Side-chain replacements in a minibinder for a bacterial Rrf2 family regulator

The target is a bacterial Rrf2 family transcriptional regulator.

Target sequence: MGLSSRVKYALLALLELASHPASAPPLTIGEITGRQAIPDRYLEQILTSLRRGGIVQSQRGSRGGYTLAREAWQVTLLEIVVLVDGDRKETESNETPTIERDIVREIWEQASGQAQAVLGRYTLQNLVQKRDARKQKNPMYYI

Starting binder sequence: MSSREEALRRLLSRRLVALYVAYLAELEKQGQRDEVIQVVANQRMQIAYYAGIDFTEEDFERLLKRLKKMSFEEIIEAYLEFVEEAKRRARQ

Predicted complex (target, then binder):
């Protein structure tokens, strides 16, 4: 499992949620997509996975939307990958095994494993801190 | 199996634990001890969350301070022991 567009969109959505003031109303799907240009269809599926995983929570009604269900320091990027791309469908045992397929799979799994390990190094709070630091250095982000 | 139980099983799996031990060893070889500490603390925090072990932000900060005083070998042993304890707790 590598970094997919689905994971990228999940991280962008979560960064918006983690950066959103606690005093403001929950963020709607439309607000999230307006800020980060995430395809609506992907965002709905992603938020469903994250809600089932206990990372976000939803509110119904006219003042409804999404908020984090856990504090940003408590959520790693790896956990997000697991929840969003970690769905194992049917097992790969349905493939016809060949020596060539096994070799490619092994190398791909090694590369993906290293990427997963790196993602365990960072939390959502680390991303918020990086975002805030960059906004201070480049005021154009505030316009 | 619940989403919480599935997440814990993945975090405690032989594959993921071995991957992190290898990654931690590589970071240590490169002289990146602060990164070793951060990765271990994050993994212990996630395991605690999914295992239902009380773990506050203050506990996390204390863990970081404690890990800074440990050798690499001590850090790895403590991580592996924590994984085994979490496995024992999950069986109850």
């Amino acid at each position: 499992m590598g970094l997919s567009s689905r994971v990228k969109y999940a991280l962008l959505a979560l960064l918006e949620l983690a950066s959103h003031p606690a005093s403001a109303p929950p963020l709607t799907i439309g607000e999230i997509t307006g800020r980060q240009a995430i395809p609506d269809r992907y965002l709905e599926q992603i938020l469903t996975s994250l809600r089932r995983g206990g990372i976000v929570q939803s509110q119904r009604g006219s003042r409804g939307g999404y908020t984090l269900a856990r504090e940003a320091w408590q959520v790693t990027l790896l956990e997000i990958v697991v929840l969003v791309d970690g769905d194992r469908k049917e097992t790969e045992s349905n493939e016809t095994p060949t020596i060539e397929r096994d070799i490619v799979r092994e190398i791909w799994e090694q590369a993906s494993g290293q990427a997963q390990a790196v993602l365990g190094r960072y939390t959502l709070q680390n991303l918020v801190q990086k975002r805030d630091a960059r906004k201070q250095k480049n005021p154009m982000y505030y316009i | 199996m619940s989403s919480r139980e599935e997440a814990l099983r993945r975090l405690l799996s032989r594959r993921l634990v071995a991957l992190y031990v290898a990654y931690l060893a590589e970071l240590e070889k490169q002289g990146q001890r602060d990164e070793v500490i951060q990765v271990v603390a994050n993994q212990r925090m996630q395991i605690a969350y999914y295992a239902g072990i009380d773990f506050t932000e203050e506990d996390f900060e204390r863990l970081l301070k404690r890990l800074k005083k440990m050798s690499f070998e001590e850090i790895i042993e403590a991580y592996l022991e924590f994984v085994e304890e979490a496995k024992r707790r999950a069986r109850q």

All structures and binding outcomes described here are computed predictions, and none has been measured.

The first candidate combines R10I and Q46R, and its predicted engagement with the target fades sharply. In the starting binder, R10 in helix 1 rests against the target's V82, while Q46 in helix 3 lies on the target's T76 and hydrogen-bonds to E79. The candidate cannot be docked reliably. Arginine could in principle pair with E79 but may be too long here, although the two effects cannot be separated. The starting binder remains the parent sequence.

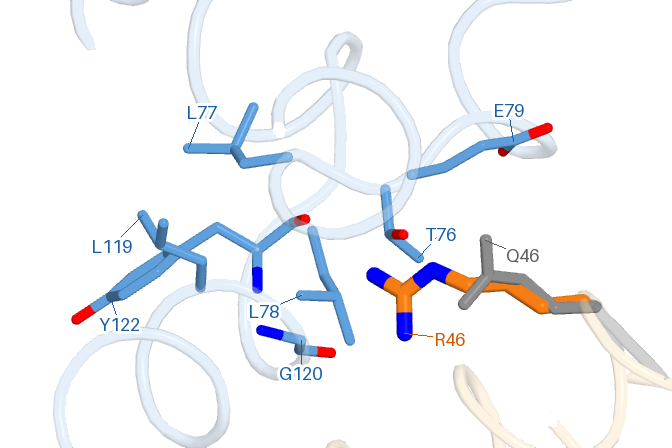
Q46R, overlaid on the earlier pose near target T76, L78 and E79, with the old side chain gray, the new one orange and target residues blue. Dashes in these pictures mark polar contacts in a single prediction; the text follows the consensus of the predictions, so the two can differ.

Under E57K, predicted binding is improved. Binder E57, in helix 4, packs against the target's W73 but places its negative charge near the target's E71. Lysine keeps the packing and removes the like-charge pairing, which probably explains the gain. E57K enters the parent sequence.

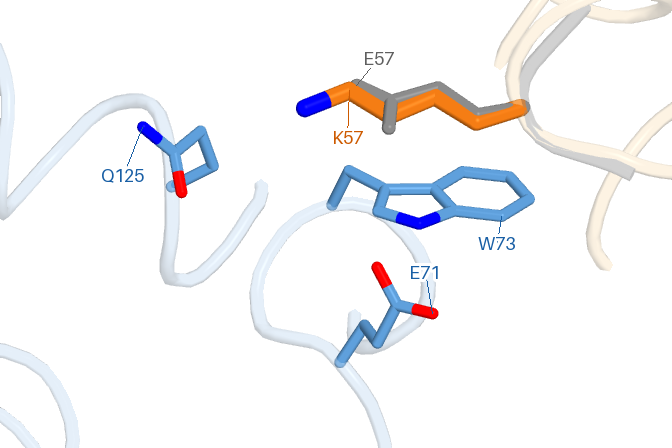
E57K beside target E71 and W73.

Relative to the parent sequence, V39Q with K57I is predicted to strongly disfavor complex formation. Binder V39, in helix 3, ordinarily packs against the target's R121, and K57 against W73. No dependable pose emerges for the candidate. Either the longer, polar glutamine or the branched, uncharged isoleucine could be responsible, and neither is kept.

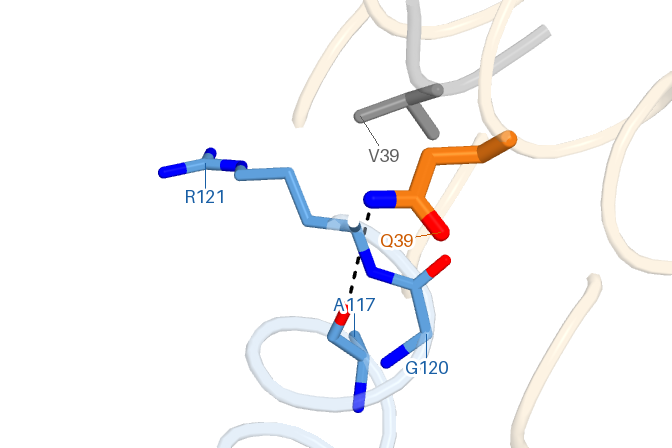
V39Q with target A117, G120 and R121.

With R10T and Q46F, the modelled interaction suffers. Binder R10 has no stable contact in the current parent, and threonine only grazes the target's V82. Q46 lies on the target's T76 and hydrogen-bonds to the Q74 backbone, whereas phenylalanine packs against L78 and E79. The bond from binder Y23 to target R121 also disappears. The added packing may not repay the lost polar contacts, and the pair is dropped.

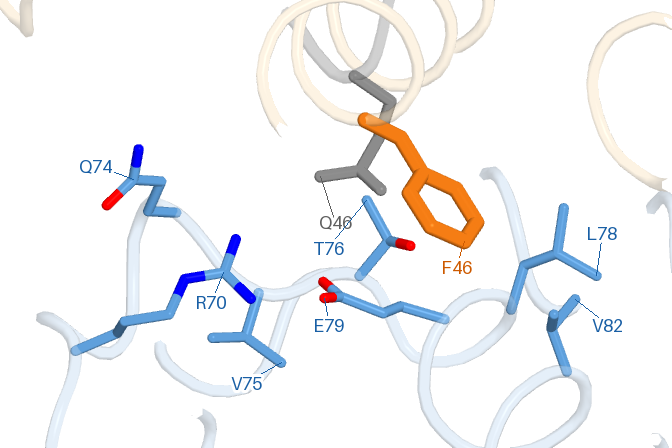
Q46F among target Q74, T76, L78 and E79.

The Y23W candidate has lower predicted affinity than the parent sequence. Binder Y23, in helix 2, covers the target's A117 and V118 and hydrogen-bonds to R121. Tryptophan touches the same residues but forms no such bond, and binder E35 stops packing against R121. The larger ring seems to disturb the arrangement around this arginine, so tyrosine stays.

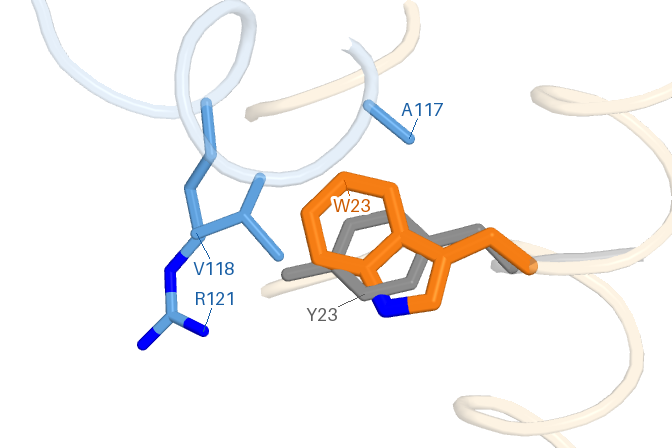
Y23W against target A117, V118 and R121.

With M45A and K57E, engagement with the target likely fades. Binder M45, in helix 3, packs on the target's W73 and Q74, while alanine offers only a backbone hydrogen bond to Q74. Elsewhere, binder Y50 gains a bond to target R70, and Y23 loses its bond to R121. Glutamate at 57 restores the unfavorable charge near target E71, which could by itself account for the decline. Both replacements are discarded.

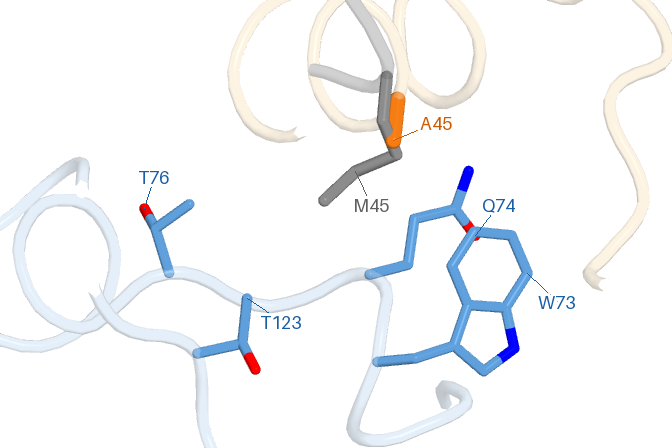
M45A near target W73 and Q74.

Computed binding under R15K is essentially preserved. Binder R15, in helix 2, only brushes the target's G113 and Q116, and lysine makes no lasting contact. Exchanging one long, positive side chain for another appears harmless at the interface rim. The parent sequence retains arginine.

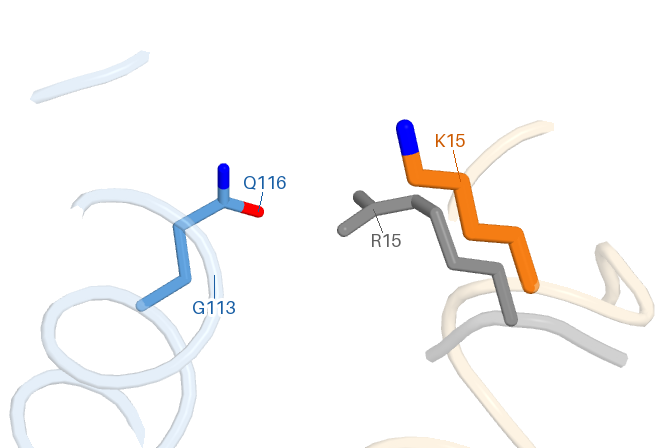
R15K near target G113 and Q116.

Together, Y20F and F55E seem to strongly disfavor complex formation in the model. Binder Y20, in helix 2, packs on the target's A117 and hydrogen-bonds to the backbone of Q116, A117 and G120. F55, in a binder loop, lies against the target's W73. The replacements remove a bonding hydroxyl and exchange an aromatic partner of W73 for a charge. Either could explain why no reliable complex is obtained, and neither is adopted.

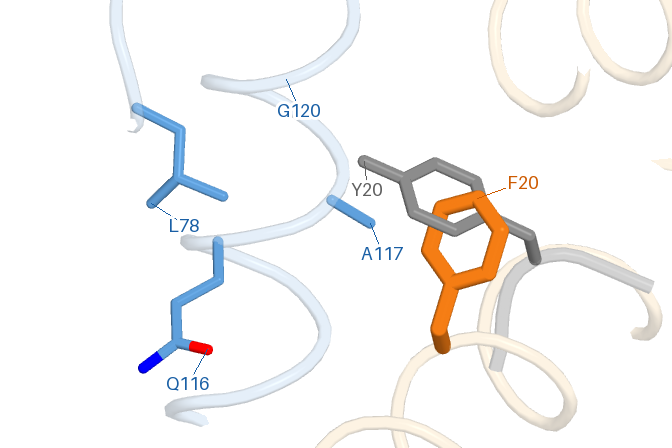
Y20F with target L78, Q116, A117 and G120.

The predicted interaction benefits from E6R with R10V. Neither helix 1 position holds a steady contact in the parent. Now V10 packs on the target's V82, a natural hydrophobic match, and R6 just reaches the oppositely charged D87. Binder R4 also settles against target G53, and Y20 against L78 and G120, although the Y23 bond to R121 and the Q46 bond to Q74 are lost. Helix 1 appears better seated, and both replacements join the parent sequence without separate credit.

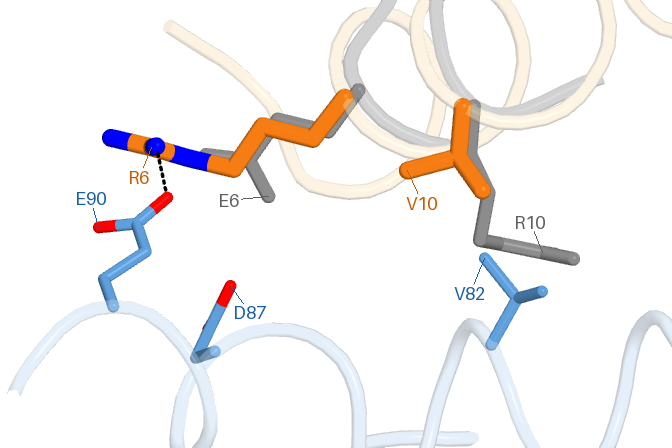
E6R and R10V near target V82, D87 and E90, with the earlier binder overlaid on the new pose.

For R4K with M45A, predicted affinity is far lower than for the parent sequence. Binder R4 had been packing on the target's G53, and M45 on W73 and Q74. The candidate yields no trustworthy pose. Lysine keeps the charge but lacks arginine's flat guanidinium group, and alanine removes most of methionine's packing surface, so either may contribute. The parent is unchanged.

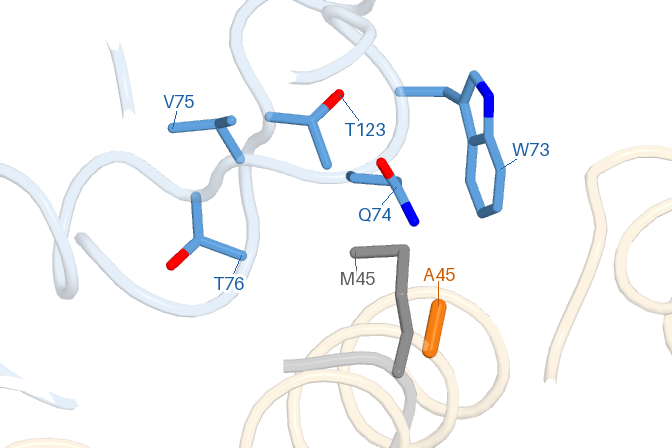
M45A alongside target W73, Q74 and T76.

With S3D and M45A, modelled engagement falls steeply. Binder S3, near the start of helix 1, sits against the target's R52. Aspartate might complement that charge, but the candidate has no reliable placement and is set aside. M45A has now appeared in three unfavorable candidates, which makes it a suspect, though it is never tested alone.

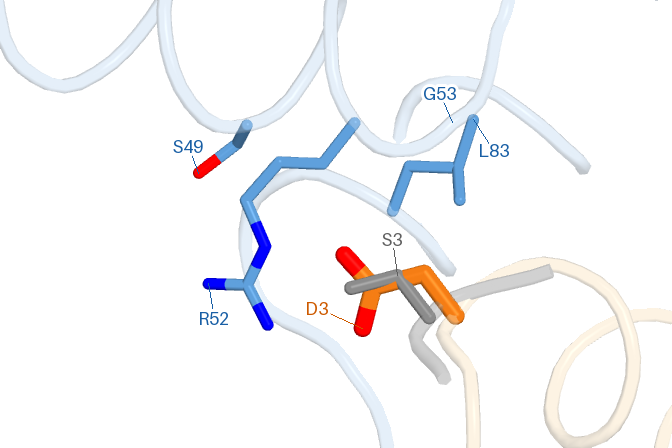
S3D near target R52, G53 and L83.

Under F60M, predicted binding is broadly preserved. Phenylalanine and methionine at this helix 4 position both pack against the target's W73, and binder N42 picks up a contact with target T76. A sizeable hydrophobic side chain seems sufficient here, aromatic or not. With no clear gain, F60 stays.

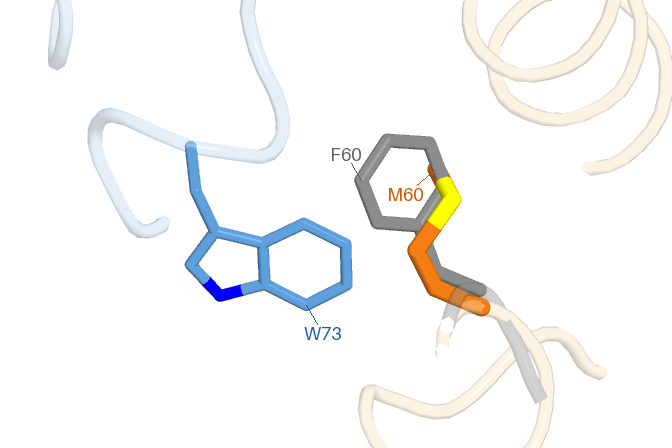
F60M against target W73.

Relative to the parent sequence, R15L is predicted to disfavor complex formation severely. Binder R15 makes only glancing contact with the target's E109 and Q116, yet the leucine candidate cannot be positioned with confidence. The contacts do not explain so large an effect. Since lysine was tolerated, positive charge or polarity may matter at this exposed position. Arginine is retained.

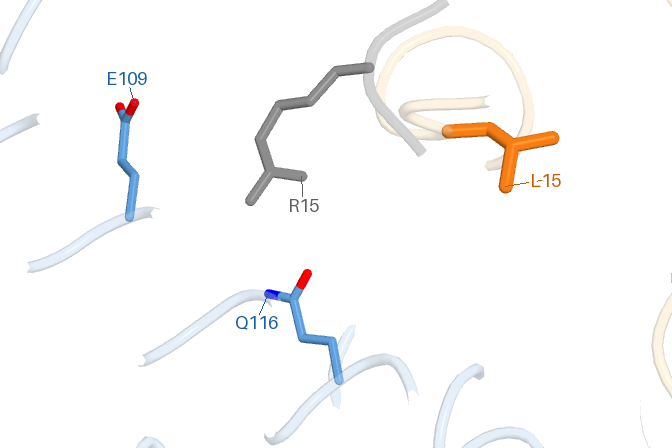
R15L, overlaid on the earlier pose near target E109 and Q116.

The computed interaction suffers under N42D. Binder N42, in helix 3, hydrogen-bonds to the target's backbone at G120 and R121, while aspartate holds no steady contact. This suggests that asparagine's amide donates to backbone carbonyls, which a carboxylate cannot do. The binder shifts, bringing its S3 against target E79 and L83 while R4, V10 and Y20 lose their packing on target G53, V82 and L78, respectively. N42D is not carried forward.

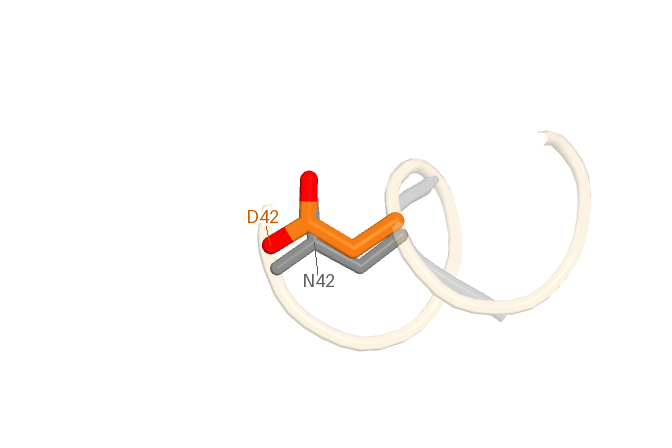
N42D, with the earlier binder overlaid on the new pose and no target residue close enough to be drawn.

The candidate carrying A7V and Q43M has higher predicted affinity than the parent sequence. Binder A7, in helix 1, scarcely reaches the target's V82 and L83, and Q43, in helix 3, only skims L78 and G120. Valine and methionine turn these loose contacts into firm packing, although binder Y20 no longer packs on G120. Added nonpolar bulk probably fills space over this hydrophobic patch. Both replacements enter the parent sequence, with their individual contributions unresolved.

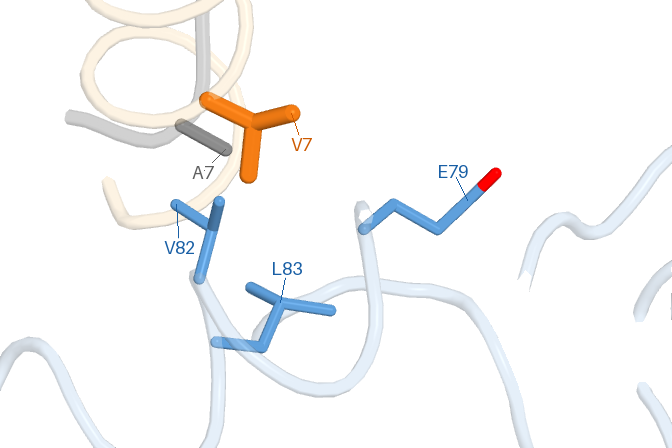
A7V with target E79, V82 and L83.

With L19S and Y49F, engagement with the target likely fades substantially. Binder L19, in helix 2, spans the target's G113 and A117, whereas serine reaches only G113. In helix 3, phenylalanine at 49 keeps tyrosine's packing on target R70. Binder R15, L16 and Y23 gain contacts, but Y20 loses its bond to the target's Q116 backbone and M43 leaves L78. Lost leucine packing is a plausible cause, though Y49F cannot be excluded. Neither is kept.

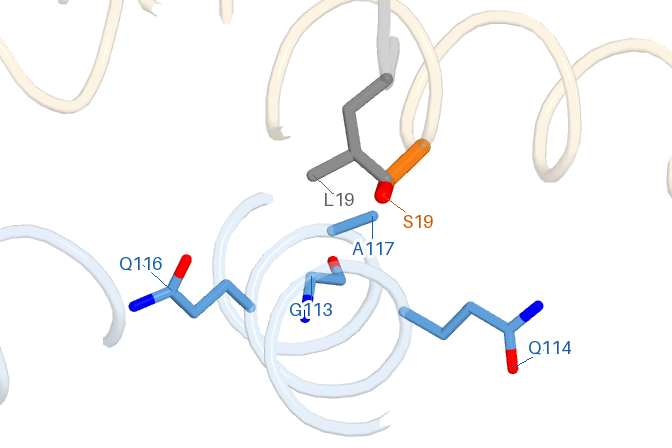
L19S near target G113, Q116 and A117.

The best design overall carries E6R, A7V, R10V, Q43M and E57K. It is predicted to bind far better than the starting binder, through a confidently modelled interface in which binder R6 forms a salt bridge with target D87.

Final binder sequence: MSSRERVLRVLLSRRLVALYVAYLAELEKQGQRDEVIQVVANMRMQIAYYAGIDFTKEDFERLLKRLKKMSFEEIIEAYLEFVEEAKRRARQ

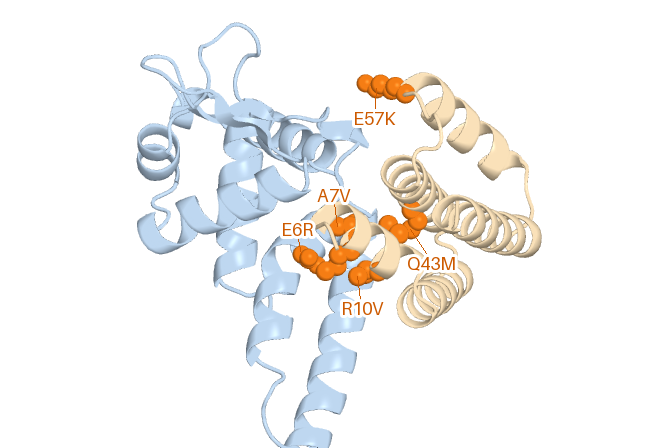
The whole final complex, with the target pale blue, the binder pale orange and side chains that differ from the start shown as orange spheres.

The predictions favor a binder that covers the target's L78, V82 and L83 with nonpolar side chains, here V7, V10 and M43. Along the target helix running from G113 to R121, they favor leucine at binder position 19 and tyrosines at 20 and 23. Binder N42 supplies an amide for the backbone of G120 and R121, while E35, Q38 and V39 surround the R121 side chain. The target's E79 is met by neutral hydrogen-bonding groups from binder Q46 and Y50. Target W73 and Q74 are covered by binder K57, M45 and a large hydrophobic residue at 60. Positive charge suits binder positions 6 and 57, near target D87 and E71, and apparently position 15 as well.

The clearest replacements to avoid, according to the models, are glutamate at binder position 57, aspartate at 42, tryptophan at 23 and leucine at 15. Shrinking L19 or M45, removing the Y20 hydroxyl, placing a charge at 55 and enlarging V39 or Q46 also look unfavorable, although that evidence comes only from paired replacements.